# Nanobody mutations against a Streptomyces carrier domain-containing protein

Target, a carrier domain-containing protein from Streptomyces: MSSAAQLHTCELLVARLIVRAMGHRGIAAPKPEELVEDAGLRTRDLSLFGLSSLDWIGLATQLEETIGAEIPDHVLISPEDRCVEGWAKAALTAQAAQARAPHRTH

Starting nanobody, numbered sequentially along the chain: QVQLVESGGGLVQVGGSLRLSCVVSGSVSDNGLMGWYRQAPGKRREMVADIGSGGLTEYAGSVKGRFTISRDNAKKTSYLQMNNVKPEDTGVYYCRLVQTRIYWGQGTQVTVSS

All structures and effects described here are computed predictions, and none has been checked by experiment.

## Round 1: Asn31Arg + Leu33Ile + Thr100Leu

Asn31Arg + Leu33Ile + Thr100Leu is predicted to destabilize the complex severely. In the starting design, which remains the baseline, CDR1 residue Asn31 hydrogen-bonds to the backbone of target Gly26, and Leu33 rests on target Phe49. Thr100 in CDR3 only skims the target. The variant cannot be placed reliably, so the damage cannot be traced to one mutation.

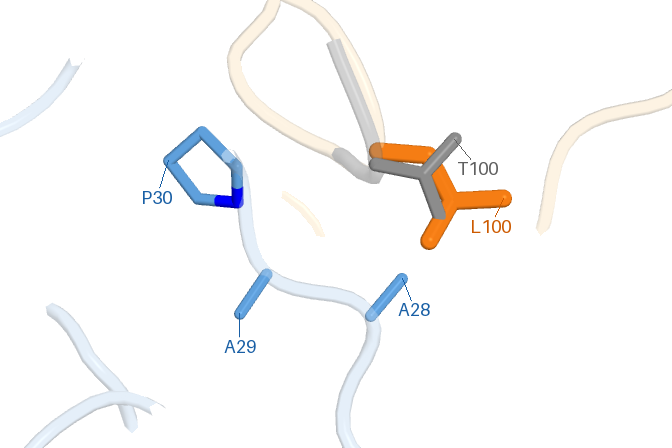
Thr100Leu beside target Ala28, Ala29 and Pro30, with the old side chain gray, the new one orange and target residues blue. Each close-up shows one of several predicted models, with close polar atoms joined by dashes; some don't hold up in repeat predictions, and the text doesn't count them.

## Round 2: Leu33Ala + Leu56Pro

A large drop in affinity is expected from Leu33Ala + Leu56Pro, and no dependable binding mode emerges. Alanine may be too short to reach target Phe49, while proline restricts the CDR2 backbone where Leu56 lay against target Ser47. Either could be responsible.

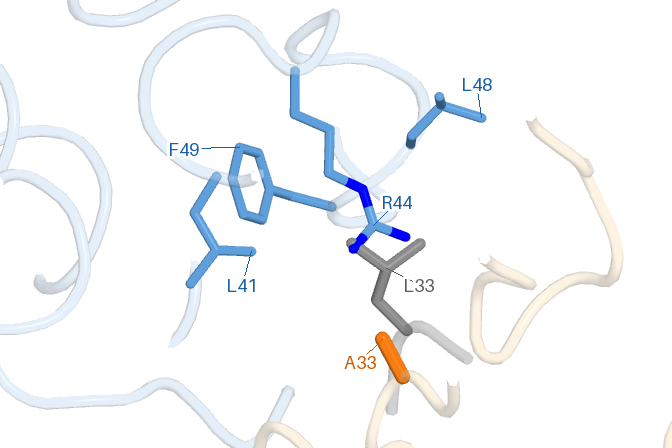
Leu33Ala with target Leu41, Arg44, Leu48 and Phe49.

## Round 3: Gly52Asn + Leu56Tyr + Ile102Pro

Gly52Asn + Leu56Tyr + Ile102Pro is expected to reduce affinity sharply. Two CDR2 residues grow near target Ser47 and Leu48, and proline replaces the CDR3 side chain that meets target Glu34 and Leu41. Crowding or loop distortion is plausible, but the modelled complex is too uncertain to show either.

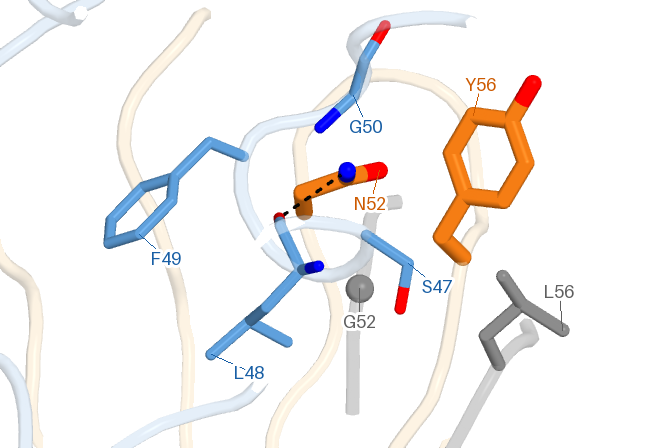
Leu56Tyr and Gly52Asn near target Ser47, Leu48, Phe49 and Gly50.

## Round 4: Gly52Gln + Thr57Ser + Ile102Leu

Together, Gly52Gln + Thr57Ser + Ile102Leu are predicted to destabilize the complex greatly, leaving its geometry unresolved. Binder Gly52 and Thr57 only graze target Leu48 in the baseline. Replacing glycine with glutamine is the most drastic change chemically, although this round does not isolate it.

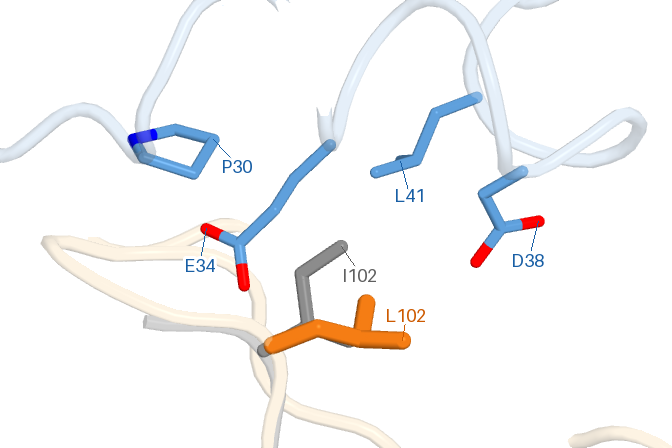
Ile102Leu, overlaid on the baseline pose, with target Pro30, Glu34, Asp38 and Leu41.

## Round 5: Glu58His + Thr100Ser + Ile102Val

Glu58His + Thr100Ser + Ile102Val is expected to reduce affinity. In CDR2, Glu58 forms a salt bridge with target Arg44, hydrogen-bonds to the backbone of target Asp45 and touches target Leu48. Histidine keeps only packing and a hydrogen bond with that arginine, and the shorter Val102 loses target Leu41. Binder Ser100 stays peripheral.

Binder Met47 and Asp50 also stop packing against target Arg44. These losses apparently outweigh new contacts from binder Leu33 to target Leu48 and from binder Arg96 to target Asp38, the latter a salt bridge.

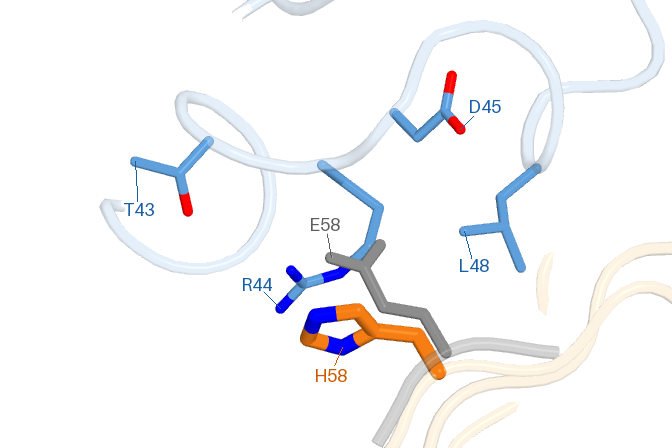
Glu58His among target Thr43, Arg44, Asp45 and Leu48.

## Round 6: Gly32Asn + Thr100Arg

Strong destabilization is predicted for Gly32Asn + Thr100Arg. Binder Gly32 has no consistent partner and Thr100 sits at the rim, yet the variant finds no convincing position on the target. Arginine might be too bulky there, or be repelled by target Lys31.

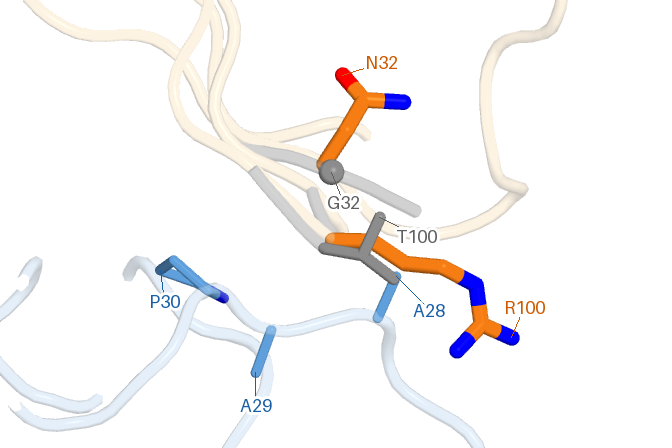
Thr100Arg and Gly32Asn, with target Ala28, Ala29 and Pro30.

## Round 7: Leu56Ile + Glu58Lys

Leu56Ile + Glu58Lys is expected to leave affinity about unchanged, and the baseline stays. Lys58 still touches target Leu48 but gives up the salt bridge to target Arg44 and the hydrogen bond to target Asp45. Binder Arg96 now lies near the like-charged target Arg44, and binder Ile102 loses target Glu34.

In return, binder Ile56 and Leu33 both gain contact with target Leu48. Added hydrophobic packing may offset the polar losses.

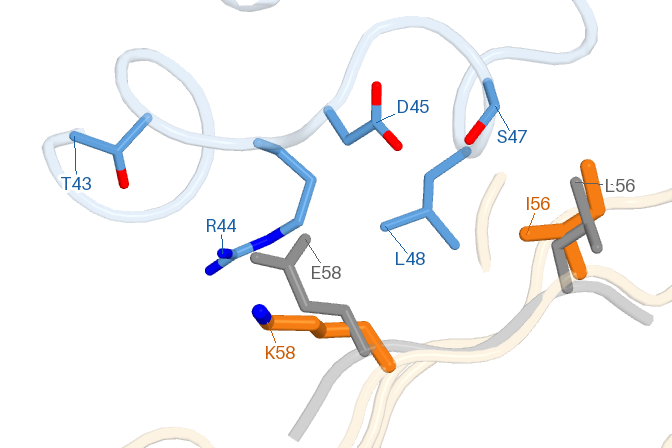
Glu58Lys and Leu56Ile with target Arg44, Asp45, Ser47 and Leu48.

## Round 8: Ile102Leu

On its own, Ile102Leu has no appreciable effect on predicted stability and is not carried forward. Leucine keeps target Glu34 and Leu41 and also reaches target Pro30 and Asp38, so broader contact need not bring a benefit. Its neutrality points to the CDR2 mutations as the likelier problem in round 4.

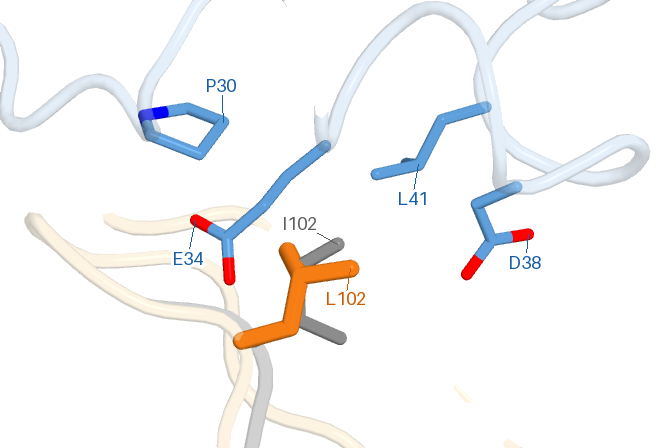
Ile102Leu against target Pro30, Glu34, Asp38 and Leu41.

## Round 9: Leu56Trp + Gln99Met + Arg101Tyr

Lower affinity is expected with Leu56Trp + Gln99Met + Arg101Tyr. In the baseline, Leu56 meets target Ser47, Gln99 meets target Ala28, and Arg101 brushes target Glu34. Tryptophan may be too large for its site, but without a trustworthy arrangement for the variant, the cause stays open.

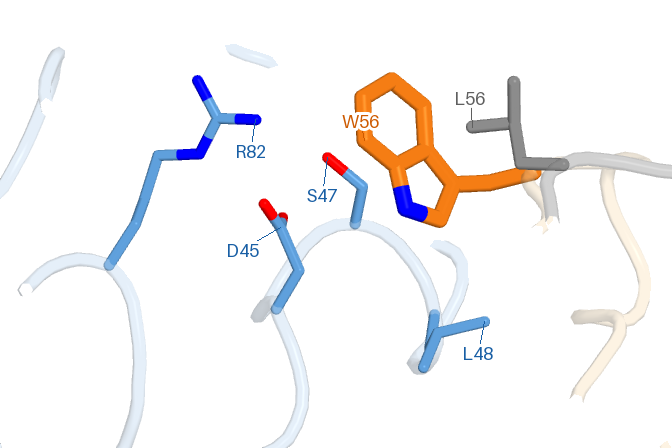
Leu56Trp near target Asp45, Ser47, Leu48 and Arg82.

## Round 10: Leu33Met + Thr100Val

Leu33Met + Thr100Val is predicted to destabilize the complex. Met33 reaches target Leu41, Arg44 and Leu48 as well as Phe49, and binder Ile102 gains target Pro30. Val100 remains as loosely engaged as the threonine it replaces. These contacts do not explain the loss.

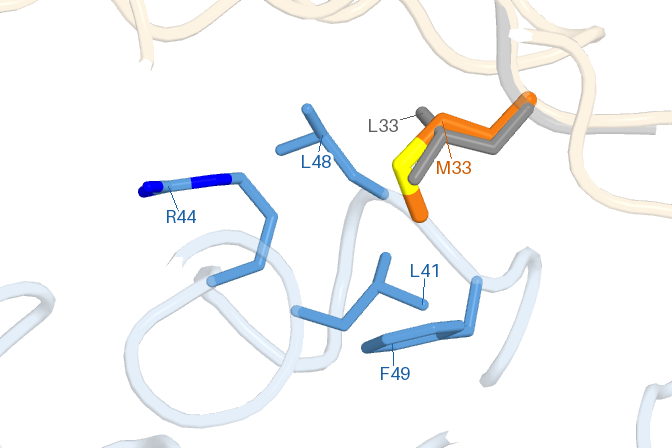
Leu33Met facing target Leu41, Arg44, Leu48 and Phe49.

## Round 11: Leu33Met

Leu33Met alone is expected to enhance affinity, and this variant becomes the baseline. Where leucine engages only target Phe49, the longer, unbranched methionine also lies against target Leu41, Arg44 and Leu48, probably filling this largely hydrophobic patch better.

The comparison implicates Thr100Val in round 10. Valine has nearly threonine's shape but lacks its hydroxyl, which may matter for solvation or loop conformation.

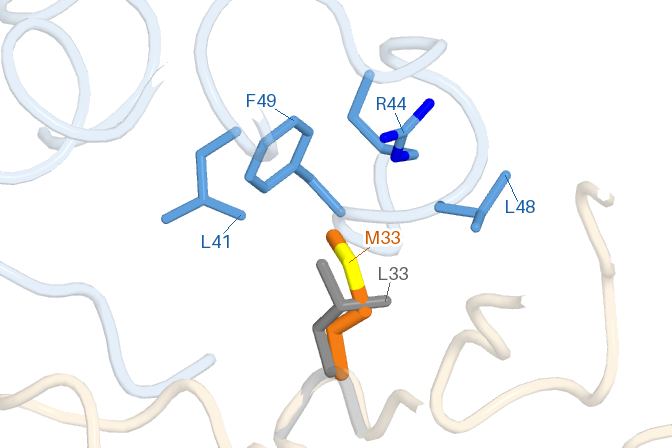
Leu33Met amid target Leu41, Arg44, Leu48 and Phe49.

## Round 12: Thr100Arg

Thr100Arg is predicted to destabilize the complex severely, with no reliable docking geometry. Threonine only skirts target Ala28 through Lys31 and Glu34, so lost contacts are an unlikely explanation. A long, positive side chain seems poorly tolerated here, which could also account for round 6.

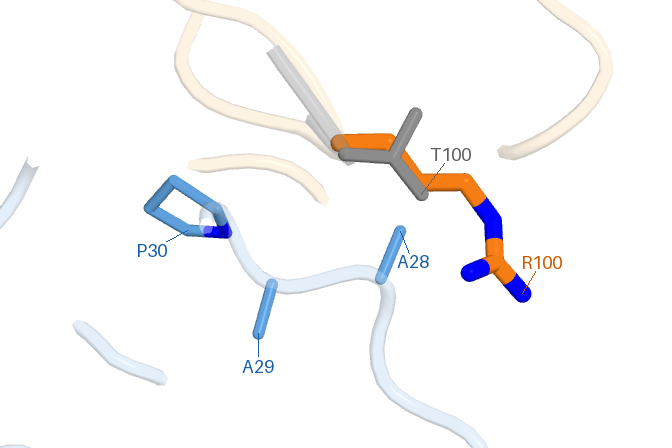
Thr100Arg alongside target Ala28, Ala29 and Pro30.

## Round 13: Gly52Glu + Leu56Ile + Ile102Pro

Affinity is expected to fall steeply with Gly52Glu + Leu56Ile + Ile102Pro, and the binder's placement becomes uncertain. Leu56Ile was tolerated within round 7. Suspicion therefore falls on the charged glutamate beside target Leu48, or on the proline replacing a side chain that rested on target Leu41.

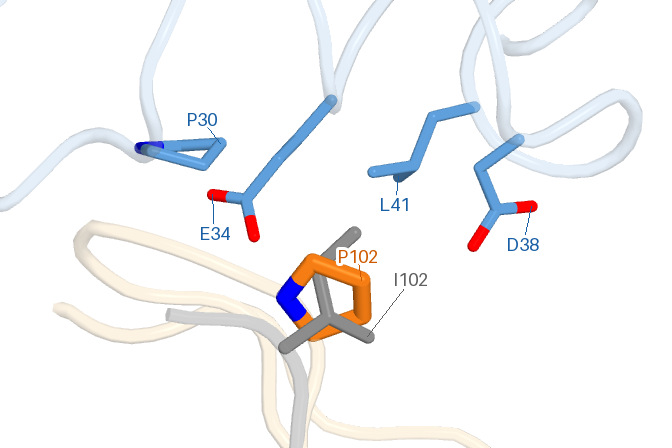
Ile102Pro, overlaid on the baseline pose, with target Pro30, Glu34, Asp38 and Leu41.

## Round 14: Asp50Gly + Leu56Phe

Asp50Gly + Leu56Phe is expected to reduce affinity greatly and yields no well-defined complex. Glycine removes the CDR2 side chain that packs against target Arg44 and pairs with its charge. That is a plausible cause, though the aromatic ring introduced near target Ser47 may contribute.

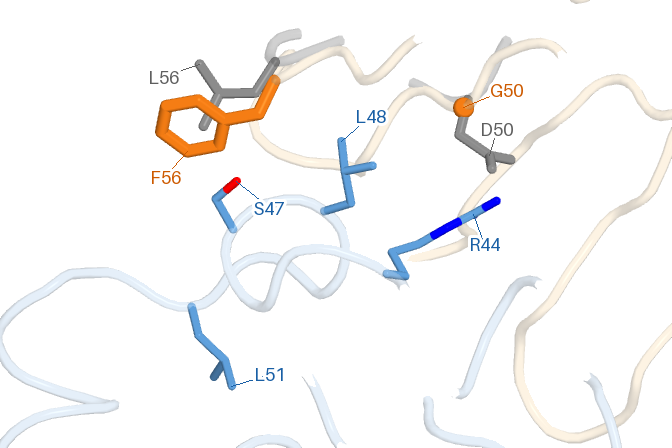
Asp50Gly and Leu56Phe with target Arg44, Ser47, Leu48 and Leu51.

## Round 15: Leu56Tyr + Glu58Arg + Arg96Asn

The prediction for Leu56Tyr + Glu58Arg + Arg96Asn is a far less stable complex of uncertain structure. Binder Glu58 can no longer pair with target Arg44, but charge reversal was tolerated in round 7. Arginine's larger head group, the bulky Tyr56, or loss of binder Arg96's contact with target Leu41 may matter more.

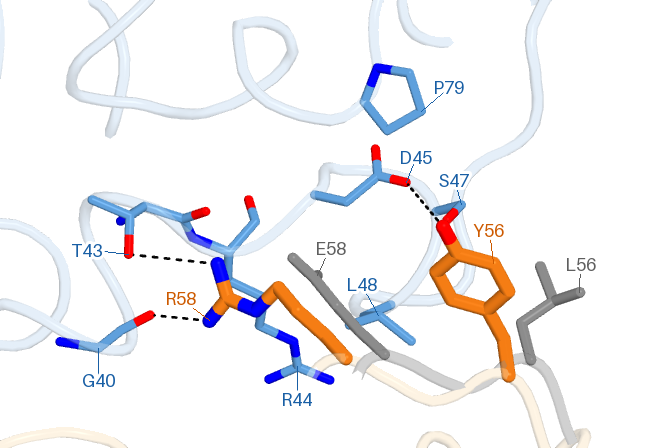
Glu58Arg and Leu56Tyr around target Arg44, Asp45, Ser47 and Leu48.

## Round 16: Gly32Ala + Gln99His

Gly32Ala + Gln99His is predicted to stabilize the complex, and both join Met33 in the baseline. His99 settles against target Ala28, which glutamine only grazed in the previous baseline, and binder Ile102 picks up target Pro30. Like glycine, Ala32 has no steady partner, but it may stiffen CDR1. The two contributions cannot be separated here.

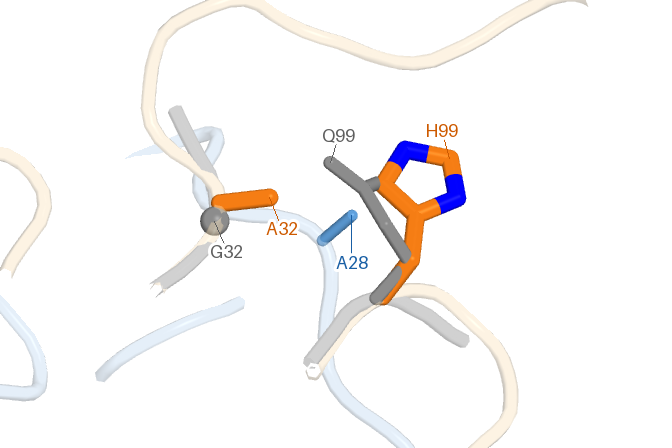
Gln99His and Gly32Ala, with target Ala28.

## Round 17: Ala32Gly + Met33Leu

The double reversion Ala32Gly + Met33Leu is expected to reduce affinity, so the baseline keeps Ala32 and Met33. Leucine retains target Phe49 but loses target Leu41, Arg44 and Leu48, mirroring round 11. Binder position 32 stays out of steady contact, and its own effect remains unknown.

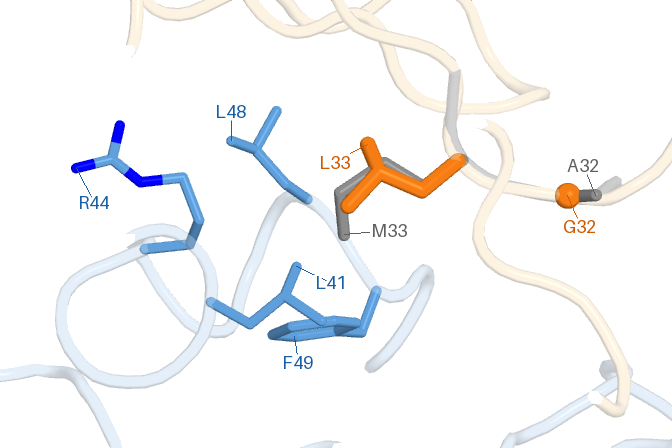
Met33Leu and Ala32Gly, with target Leu41, Arg44, Leu48 and Phe49.

## Round 18: Gly52Ser + Ser53Gly + Arg101Ser

Enhanced affinity is expected from Gly52Ser + Ser53Gly + Arg101Ser, and all three are carried forward. Two glancing contacts firm up: Ser52 packs against target Leu48, and Ser101 hydrogen-bonds to target Glu34. Binder position 53 loses its faint contacts, and binder Arg96 leaves target Leu41.

Serine may fit at position 52 where larger side chains do not, and a hydroxyl at 101 suits the target's carboxylate. No single mutation can be credited.

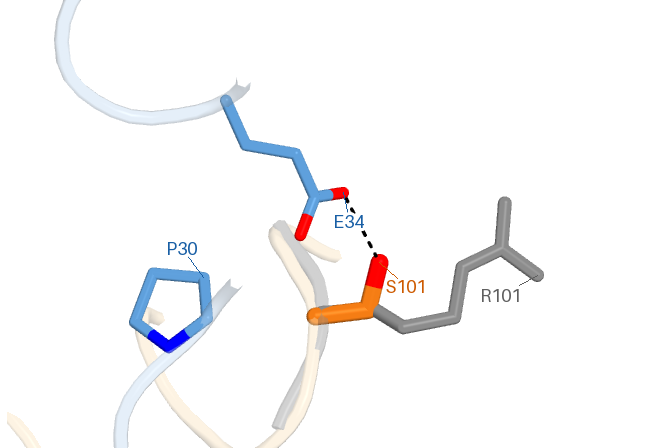
Arg101Ser next to target Pro30 and Glu34.

## Round 19: Val98Tyr

Val98Tyr is predicted to destabilize the complex strongly and is not kept. In CDR3, tyrosine preserves valine's contacts with target Pro30 and Leu41 and adds target Phe49, while binder Arg96 regains target Leu41. However, the binder's framework Tyr37 loses both its hydrogen bond to target Asp38 and its packing against target Gly40. The larger ring may wedge that part of the interface apart.

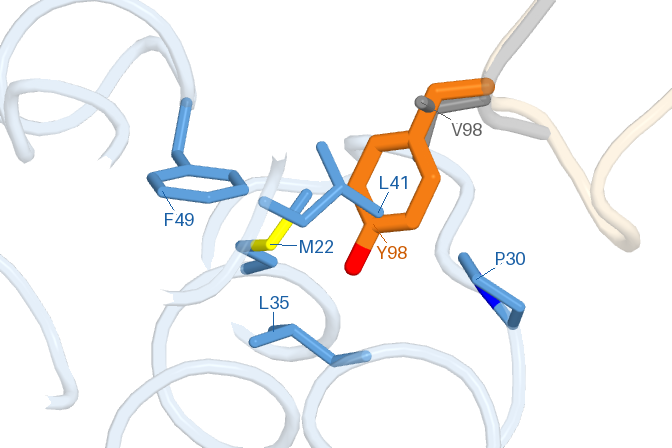
Val98Tyr among target Met22, Pro30, Leu35, Leu41 and Phe49.

## Final design: Gly32Ala + Leu33Met + Gly52Ser + Ser53Gly + Gln99His + Arg101Ser

The best design overall comes from round 18 and is predicted to form a far more stable complex than the starting nanobody, with a confidently modelled interface.

Final sequence: QVQLVESGGGLVQVGGSLRLSCVVSGSVSDNAMMGWYRQAPGKRREMVADISGGGLTEYAGSVKGRFTISRDNAKKTSYLQMNNVKPEDTGVYYCRLVHTSIYWGQGTQVTVSS

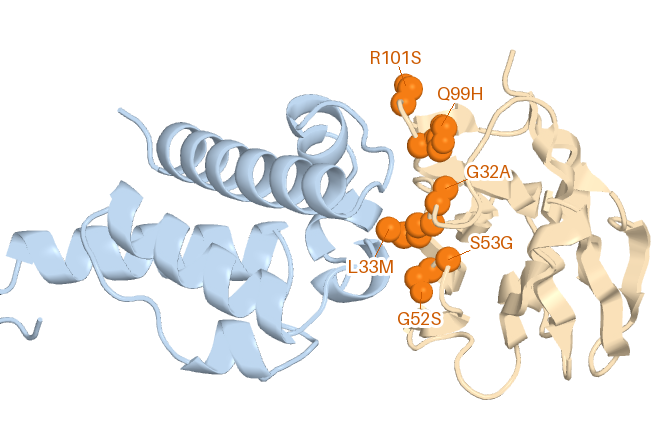
The whole final complex, with the target pale blue, the binder pale orange and side chains that differ from the start as orange spheres.

## What this target wants from a binder

The predictions favor well-fitted nonpolar packing on target Pro30, Leu41, Leu48 and Phe49. A flexible methionine at binder position 33 is the only gain isolated to one mutation. Position 98 does better with compact valine than with tyrosine, and position 102 accepts isoleucine or leucine.

Around this core, the favored design surrounds target Arg44 with binder Met47 and the acidic Asp50 and Glu58, although the Glu58 salt bridge appears dispensable alongside Leu56Ile. Binder Asn31, Tyr37 and Ser101 hydrogen-bond to the target's Gly26 backbone, Asp38 and Glu34, respectively. The binder's small Ser52, aliphatic Leu56 and His99 ring cover target Leu48, Ser47 and Ala28, in that order.

The predictions argue against tyrosine at binder position 98 and against arginine or valine in place of Thr100, despite its light contact. Residues larger than serine at 52, aromatics at 56, proline at 56 or 102, and loss of Asp50 also look unfavorable, but each appears only in combination. Extra contacts alone do not assure higher predicted affinity, especially when they come at the expense of existing ones.